Target, a cyclic nucleotide-binding domain-containing protein from Actinomycetes: MSHESLPQFLAKIDLFQGLSQDTLSDLIARGTTLTIPAGQHAVDQGANDAGLQVVLEGSAEVTVNGADRTPLGPGDYFGEISLVDGLPRSATVVAGPDGLTTFALSSLAFAPVVKENPHVAQALLKALTARIRSLEAKN

Starting nanobody binder, numbered sequentially rather than by an antibody scheme: QVQLVETGGGLVQPGGSLRLSCTASGFTYGAYIFTWYRQAPGKQRELVAVITLPYNMTNYTDSVRGRFTISRDNTKNMVYLQMNSLKPEDTAVYYCNVLRSTSWGQGTQVTVSS

The two are predicted to dock like this:
């Protein structure tokens, strides 16, 4: 993030590839950057504050039902969005040892982009499917 | 501890208006995303409106777009929900919250009777 603008960084992520400059600028204006100190919670499992968070710097340590999962780094994203509402349990996400900086976007702000851009919905489904296959392989 | 107090609910006729207020305090971190939710009897709590800092950008669920307006008074640490053209389906307990809070206020009851 230190030498790359947020629009440039987000444009490289599969979820945001192919979005117009106007759409990307609007999303950036409708979101916010969060800095979460090491060890602090970004998302608690069971919490109501569903939304998209994109890791900009540092790492996010993910646990589901007390079991650790692969950490997330810059370019990865997490959080519940309206398309995945109803999953039985979300993960707890905690800032890693070097802290965590995210771009955070409410599901209400993101929903119109998903509706207007079917490839975004497909990218989300692909990411979720890959996570499910990873969990099945470890069992 | 984040503390959230909702006020302004009441009983109104269809087509009426109400203005809800939310006082939010006790932040350990900056509060940058403020949200109104509602919960009707027997239903899940749903997102209604959001206002996101620093630019006070707003977003709404489809069913309230054009009728509800979320706003914020930075000097008073207040968030509002102006509700116009109220319908019976807007009947619910309304809650405000902020991103990363794990607590809830008592909410404020809005009843739109036909």
């Amino acid at each position: 993030m230190s030498h790359e603008s947020l629009p440039q960084f987000l444009a490289k992520i599969d979820l945001f590839q192919g979005l117009s400059q106007d759409t990307l600028s609007d999303l950036i204006a409708r979101g916010t950057t969060l800095t979460i100190p090491a060890g602090q919670h970004a998302v608690d499992q069971g919490a109501n504050d569903a939304g998209l968070q994109v890791v900009l710097e540092g790492s996010a340590e993910v646990t589901v039902n007390g079991a650790d999962r692969t950490p997330l780094g810059p370019g990865d994203y997490f959080g519940e969005i309206s398309l995945v509402d109803g999953l039985p349990r979300s993960a707890t996400v905690v800032a890693g040892p070097d802290g965590l900086t995210t771009f955070a976007l409410s599901s209400l702000a993101f929903a119109p982009v998903v509706k207007e851009n079917p490839h975004v919905a497909q990218a989300l489904l692909k990411a979720l499917t890959a996570r499910i296959r990873s969990l099945e392989a470890k069992n | 501890q984040v503390q959230l107090v909702e006020t302004g609910g009441g009983l109104v006729q269809p087509g009426g208006s109400l203005r809800l207020s939310c006082t939010a305090s006790g932040f350990t971190y900056g509060a940058y995303i403020f949200t109104w939710y509602r919960q009707a009897p027997g239903k899940q709590r749903e997102l209604v409106a959001v206002i996101t800092l620093p630019y006070n950008m707003t977003n709404y669920t489809d069913s309230v777009r054009g009728r509800f307006t979320i706003s914020r008074d930075n000097t008073k640490n207040m968030v509002y929900l102006q509700m116009n053209s109220l319908k019976p389906e807007d009947t619910a307990v309304y809650y405000c919250n902020v991103l990363r809070s794990t607590s809830w206020g008592q909410g404020t009851q809005v009843t739109v009777s036909s």

All structures and effects on binding here are computed, not measured, and reflect how a structure prediction model judges the interface.

## Step 1: Positions 100 and 102

Mutating the binder's arginine 100 to tyrosine and threonine 102 to asparagine, both in CDR3, raises predicted affinity over the starting design. Arg100 lies against target Ile36 and hydrogen-bonds to the His41 backbone. Tyr100 instead settles among target Leu34, Val43, Gly51 and Gln53 and bonds to the Leu52 backbone. Position 102 touches target Asp44 either way, so the ring's fit is the likelier cause, though neither mutation is tested alone. This design becomes the baseline.

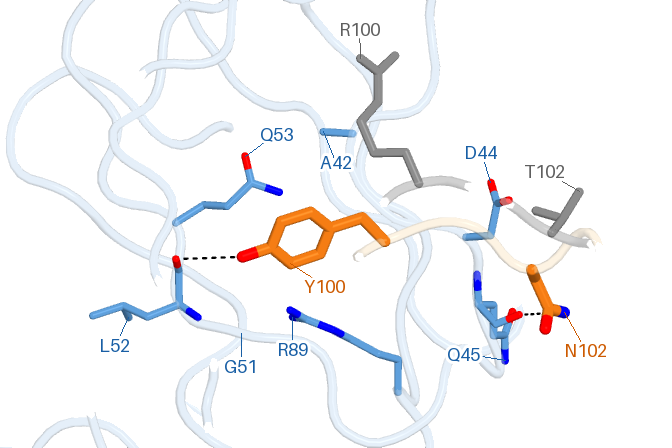
Arginine 100 to tyrosine and threonine 102 to asparagine, with old side chains gray, new ones orange, and target residues, including Asp44, Leu52 and Gln53, blue. These views use one predicted model apiece and draw its polar contacts as dashes; the text counts only contacts that most of the models share.

## Step 2: Positions 32, 33 and 101

Changing tyrosine 32 to aspartate, isoleucine 33 to valine and serine 101 to glycine makes predicted affinity fall sharply. In the baseline, CDR1 residues Tyr32 and Ile33 together cover target strand residues Thr32, Leu34 and Ala104. The variant cannot be placed reliably, so lost coverage by smaller side chains is only a possible explanation.

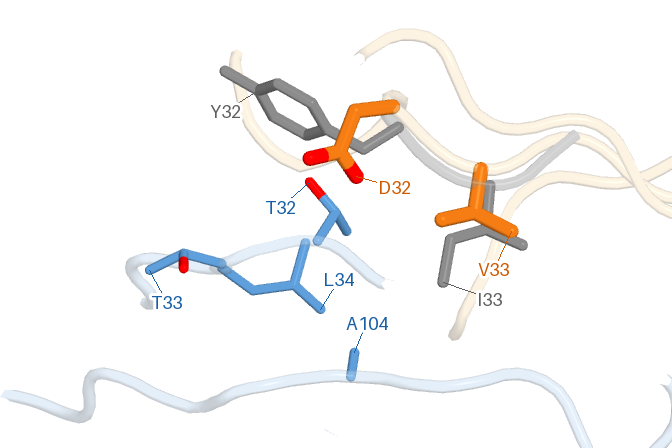
Tyrosine 32 to aspartate and isoleucine 33 to valine, overlaid on the baseline pose near target Thr32, Leu34 and Ala104.

## Step 3: Positions 29 and 57

With tyrosine 29 to phenylalanine and methionine 57 to leucine, the design scores far below the baseline. In CDR1, Tyr29 touches target Ile36, Pro37 and Gln40 and hydrogen-bonds to the His41 backbone. Phenylalanine, lacking the hydroxyl, keeps only Ile36. Since Leu57 in CDR2 still reaches target Arg30, the missing hydroxyl is the stronger suspect.

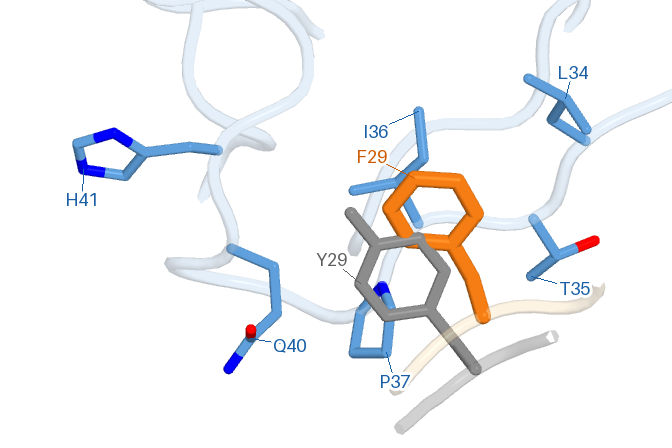
Tyrosine 29 to phenylalanine beside target Ile36, Pro37, Gln40 and His41.

## Step 4: Positions 33 and 59

Isoleucine 33 to tyrosine, paired with asparagine 59 to isoleucine, brings a large fall in predicted affinity. No dependable pose emerges. Tyrosine may be too bulky for Ile33's place against target Thr32 and Ala104, while an isoleucine side chain cannot reproduce the hydrogen bond from CDR2's Asn59 to target Arg30.

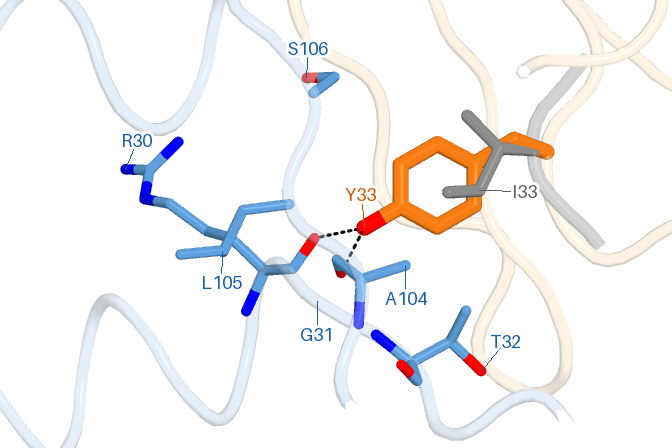
Isoleucine 33 to tyrosine near target Thr32 and Ala104.

## Step 5: Positions 100 and 102

The mutations are tyrosine 100 to lysine and asparagine 102 to aspartate, and predicted affinity falls steeply. The binder's placement is uncertain, but the baseline suggests two costs: lysine removes the ring lying against target Leu34 and Gly51, and aspartate brings a negative charge toward target Asp44.

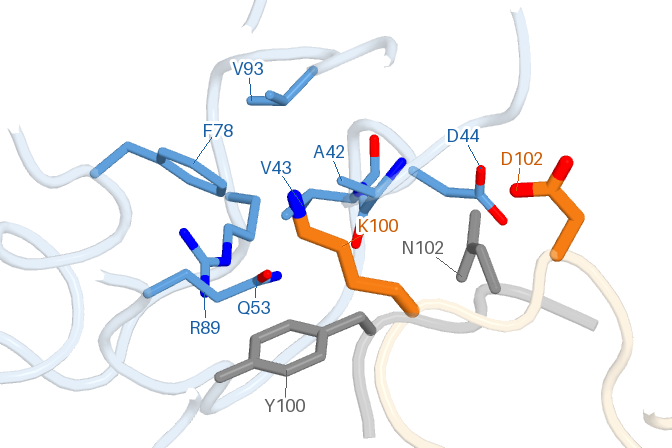
Tyrosine 100 to lysine and asparagine 102 to aspartate, overlaid on the baseline pose near target Val43, Asp44 and Gln53.

## Step 6: Positions 57 and 99

Combining methionine 57 to glutamine with leucine 99 to methionine scores below the baseline. Gln57 preserves the contact with target Arg30. In CDR3, Leu99 rests on target Ala50 and Ser106, whereas Met99 finds no consistent partner. Branched leucine may sit there more readily than flexible methionine.

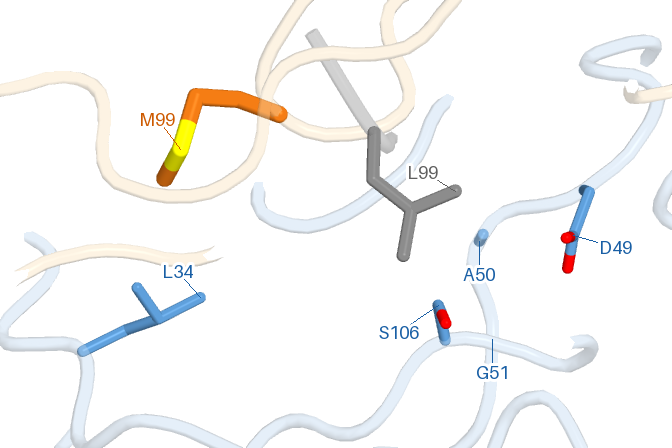
Leucine 99 to methionine near target Ala50 and Ser106.

## Step 7: Positions 53 and 55

In CDR2, leucine 53 to valine and tyrosine 55 to methionine send predicted affinity far down. Position 53 keeps its backbone hydrogen bond to target Thr32, and position 55 loses only a glancing contact with target Ala29. However, the binder shifts, separating its Tyr32 from target Thr32 and its Thr52 from target Arg30 and Gly31. The original side chains may help by shaping the loop.

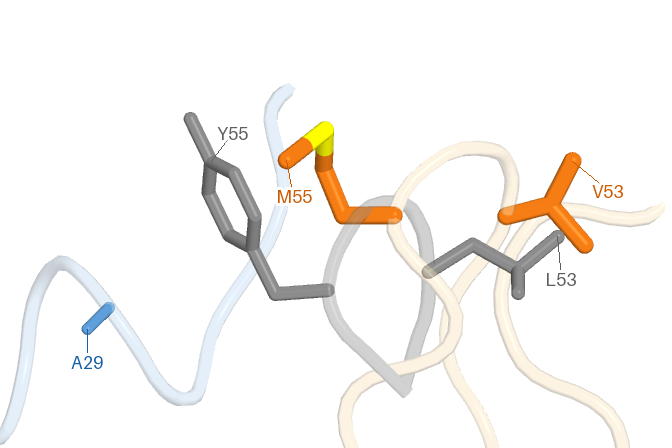
Leucine 53 to valine and tyrosine 55 to methionine, with target Ala29.

## Step 8: Positions 33, 53 and 100

A variant carrying isoleucine 33 to tyrosine, leucine 53 to serine and tyrosine 100 to phenylalanine scores far below the baseline. Phenylalanine has no hydroxyl to offer the target's Leu52 backbone, and Tyr33 may again crowd target Thr32 and Ala104. With three mutations and no trustworthy pose, the cause stays open.

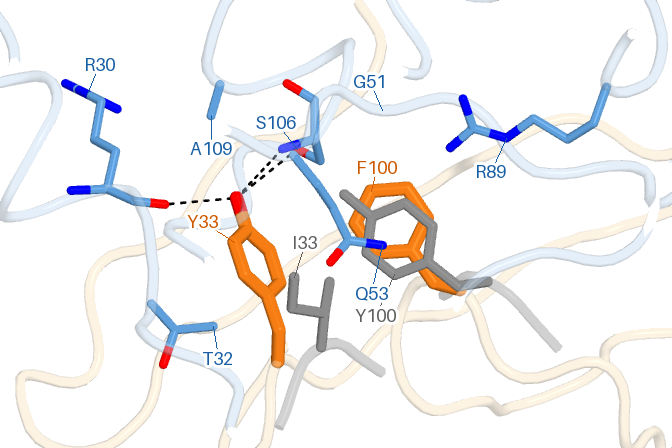
Tyrosine 100 to phenylalanine and isoleucine 33 to tyrosine near target Thr32, Gly51 and Gln53.

## Step 9: Positions 29 and 33

When tyrosine 29 to phenylalanine accompanies isoleucine 33 to leucine, predicted affinity falls heavily. The binder moves: Phe29 holds no stable contact, and Leu33 merely grazes target Ser106 instead of covering Thr32 and Ala104. Leucine and isoleucine are the same size, so branching may matter, although the lost hydroxyl at 29 could also explain the fall.

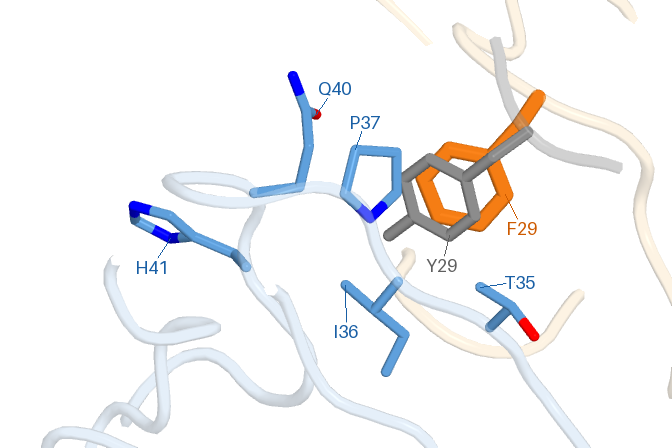
Tyrosine 29 to phenylalanine with target Ile36, Pro37 and His41.

## Step 10: Positions 33 and 102

Isoleucine 33 to alanine and asparagine 102 to leucine together score far below the baseline. Leu102 keeps target Asp44 and adds Gly46 and Ala47, but Ala33 no longer reaches target Thr32 or Ala104, and binder Leu99 leaves target Ser106. The extra loop contacts apparently cannot offset a gap over the strands.

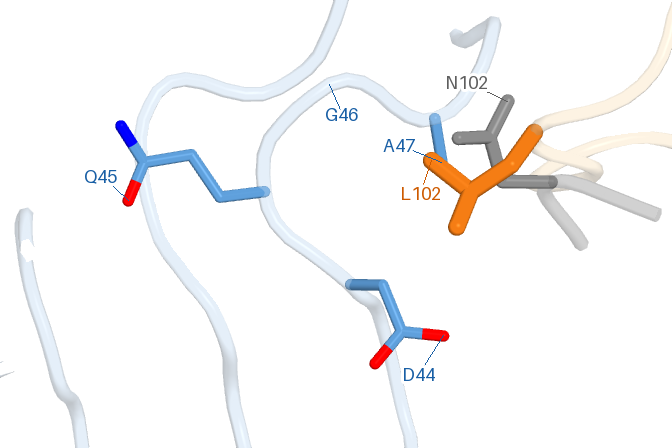
Asparagine 102 to leucine beside target Asp44, Gly46 and Ala47.

## Step 11: Positions 32, 53 and 100

After tyrosine 32 to asparagine, leucine 53 to serine and tyrosine 100 to arginine, predicted affinity falls. Arg100 bonds to the target's His41 backbone again, giving up Leu52, and Asn32 only brushes target Thr32 and Leu34. Ser53 keeps its backbone bond, but neighboring Thr52 loses target Arg30, Gly31 and Thr32. Any of these losses could contribute.

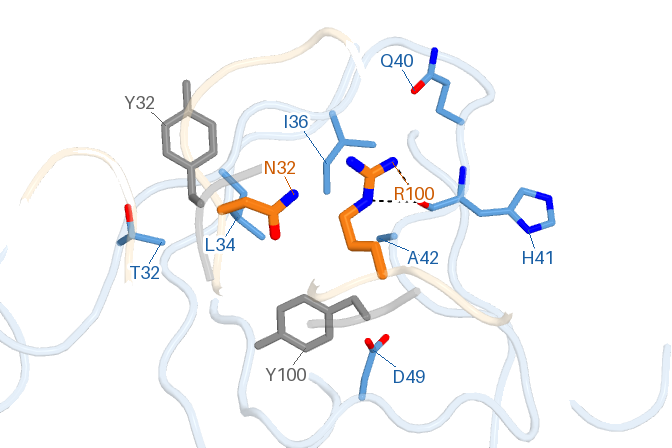
Tyrosine 100 to arginine and tyrosine 32 to asparagine near target Thr32, Leu34 and His41.

## Step 12: Positions 57, 59 and 99

This step takes methionine 57 to isoleucine, asparagine 59 to tyrosine and leucine 99 to aspartate, and scores far below the baseline. The complex is too uncertain to read. Tyrosine may not fit Asn59's space among target Arg30, Leu108 and Ala109, and aspartate replaces a hydrophobic side chain with a negative charge near target Asp49.

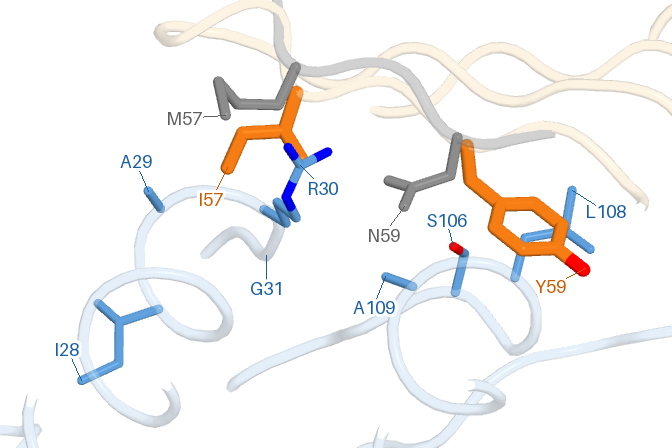
Asparagine 59 to tyrosine and methionine 57 to isoleucine, overlaid on the baseline pose near target Arg30, Leu108 and Ala109.

## Step 13: Positions 32 and 57

Tyrosine 32 to leucine with methionine 57 to tyrosine leaves predicted affinity essentially unchanged. Leu32 still covers target Thr32 and Leu34, while Tyr57 keeps target Arg30 and adds Ala109. Losses elsewhere, including binder Val50's contact with target Ser106, may cancel that gain. Both positions seem tolerant, but neither mutation is carried forward.

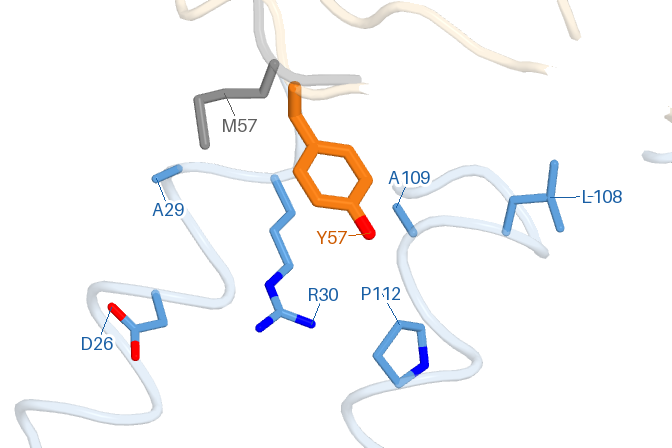
Methionine 57 to tyrosine beside target Arg30 and Ala109.

## Step 14: Positions 50, 59 and 102

Mutating valine 50 to tyrosine, asparagine 59 to glutamate and asparagine 102 to aspartate causes a steep fall in predicted affinity. Without a credible pose, only the baseline offers clues. Compact Val50 in CDR2 sits against target Ser106 and Leu108, where a ring might clash, and Asp102 again risks repelling target Asp44.

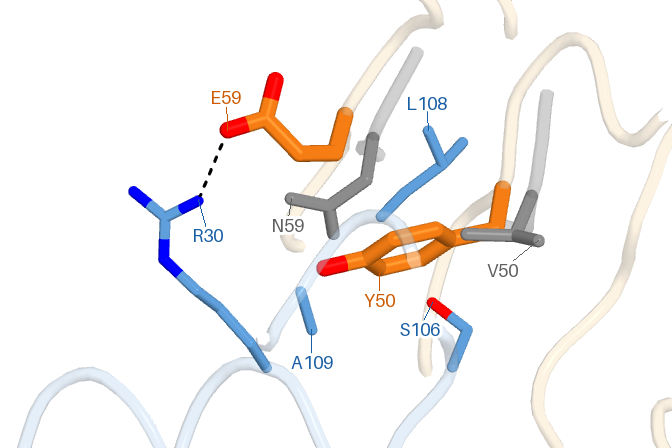
Valine 50 to tyrosine and asparagine 59 to glutamate near target Arg30, Ser106 and Leu108.

## Step 15: Positions 32, 101 and 102

With tyrosine 32 to asparagine, serine 101 to histidine and asparagine 102 to serine, the design scores above the baseline. Asn32 retains contact with target Thr32 and Leu34 and adds hydrogen bonds to Thr32 and the Thr33 backbone. Ser102 gains a hydrogen bond to target Asp44, a natural partner for a hydroxyl. His101 only skims target Asp49, but the backbone of binder Tyr100 now bonds to that residue.

These bonds plausibly outweigh those that binder Thr58 and Asn59 lose to target Arg30. Asn32 makes no such bonds in step 11, so its value seems to depend on context. All three mutations enter the new baseline.

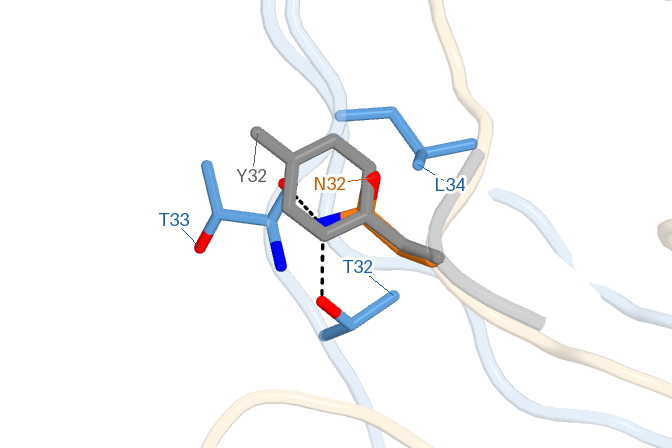
Tyrosine 32 to asparagine beside target Thr32, Thr33 and Leu34.

## Step 16: Positions 50, 52 and 99

Valine 50 to aspartate, threonine 52 to serine and leucine 99 to arginine make predicted affinity fall. Asp50 hydrogen-bonds to target Ser106, and Ser52 to the target's Arg30 backbone. However, Thr52's packing is gone, Arg99 touches target Asp49 without a salt bridge, and binder Ile33 and Tyr100 lose target Ala104 and Gly51, respectively. Here new hydrogen bonds seem to come at the expense of close fit.

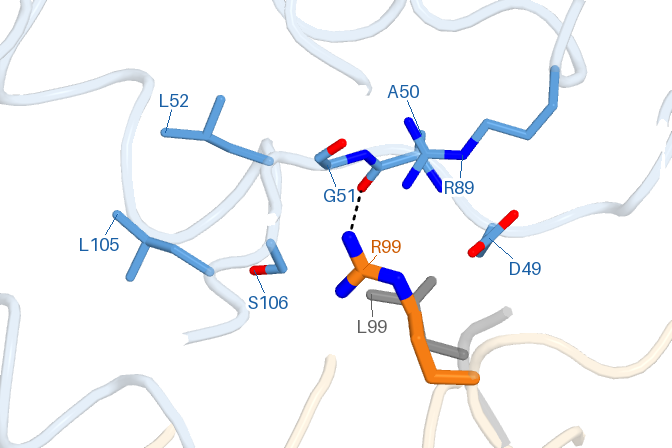
Leucine 99 to arginine near target Asp49 and Ser106.

## Step 17: Positions 29, 53 and 57

Together, tyrosine 29 to phenylalanine, leucine 53 to serine and methionine 57 to phenylalanine score far below the baseline. Ser53 keeps its backbone bond to target Thr32, and Phe57 touches target Arg30 and Ala109. Phe29 retains only target Ile36 and loses the His41 bond, echoing step 3 and again suggesting that the hydroxyl matters.

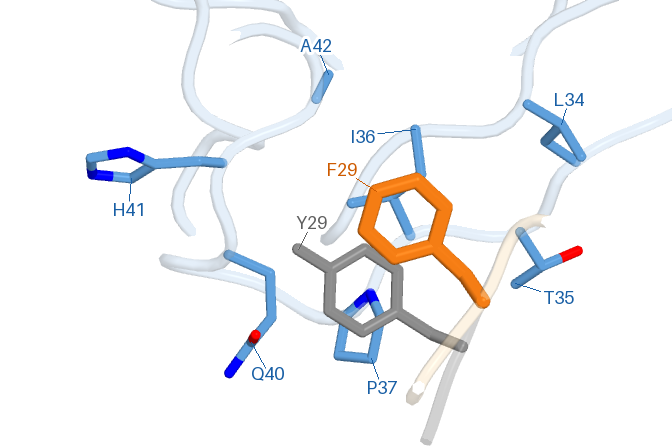
Tyrosine 29 to phenylalanine near target Ile36, Gln40 and His41.

## Step 18: Positions 52 and 100

On changing threonine 52 to asparagine and tyrosine 100 to serine, predicted affinity falls sharply. Asn52 hydrogen-bonds to the target backbone at Arg30 and Gly31, and Ser100 to target Gln53 and the Ala50 backbone. Yet serine cannot fill the ring's space against target Leu34, Gly51 and Ala104, which probably costs more than the new bonds return.

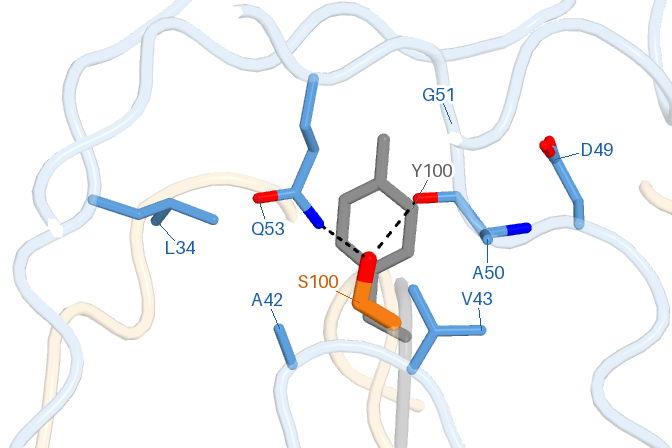
Tyrosine 100 to serine among target Leu34, Ala50, Gly51 and Gln53.

## What the predictions favor

The best design comes from step 15. Relative to the start, it carries tyrosine 32 to asparagine, arginine 100 to tyrosine, serine 101 to histidine and threonine 102 to serine. Its predicted affinity is higher, and its interface is modelled with confidence.

Final sequence: QVQLVETGGGLVQPGGSLRLSCTASGFTYGANIFTWYRQAPGKQRELVAVITLPYNMTNYTDSVRGRFTISRDNTKNMVYLQMNSLKPEDTAVYYCNVLYHSSWGQGTQVTVSS

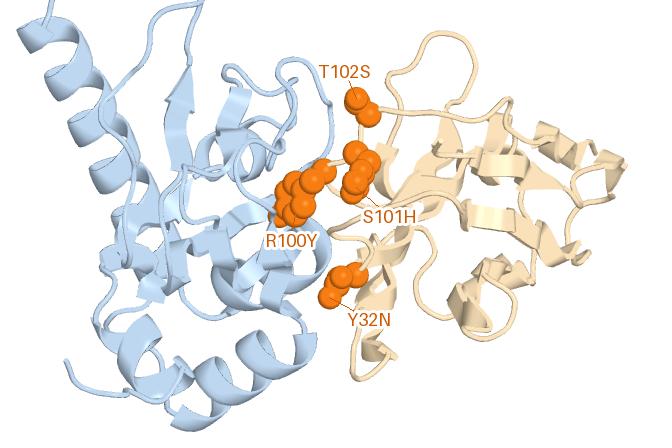
The whole final complex, with the target pale blue, the binder pale orange and side chains that differ from the start as orange spheres.

Because mutations always come in groups, each preference is an inference. The predictions favor tyrosines at binder positions 29 and 100, each combining ring packing with a hydrogen bond to the target backbone, at His41 and Leu52 respectively. They also favor isoleucine at 33, over target Thr32 and Ala104: every variant replacing it scores far lower.

Around these, the binder does best with compact Val50 and Thr52, hydrophobic Leu99, Asn59 beside target Leu108, and Leu53, whose backbone bonds to target Thr32. Short polar side chains suit positions 32 and 102 when they gain hydrogen bonds without losing packing, and position 57 appears more permissive. Framework residues Tyr37, Leu47 and Asp62, never varied, contact target Asp49, Leu108 and Lys115 respectively, the last through a salt bridge.

The predictions argue against removing either key tyrosine's hydroxyl, putting large rings at 33, 50 or 59, placing aspartate at 99 or 102 near the target's own aspartates, and trading snug packing for extra hydrogen bonds.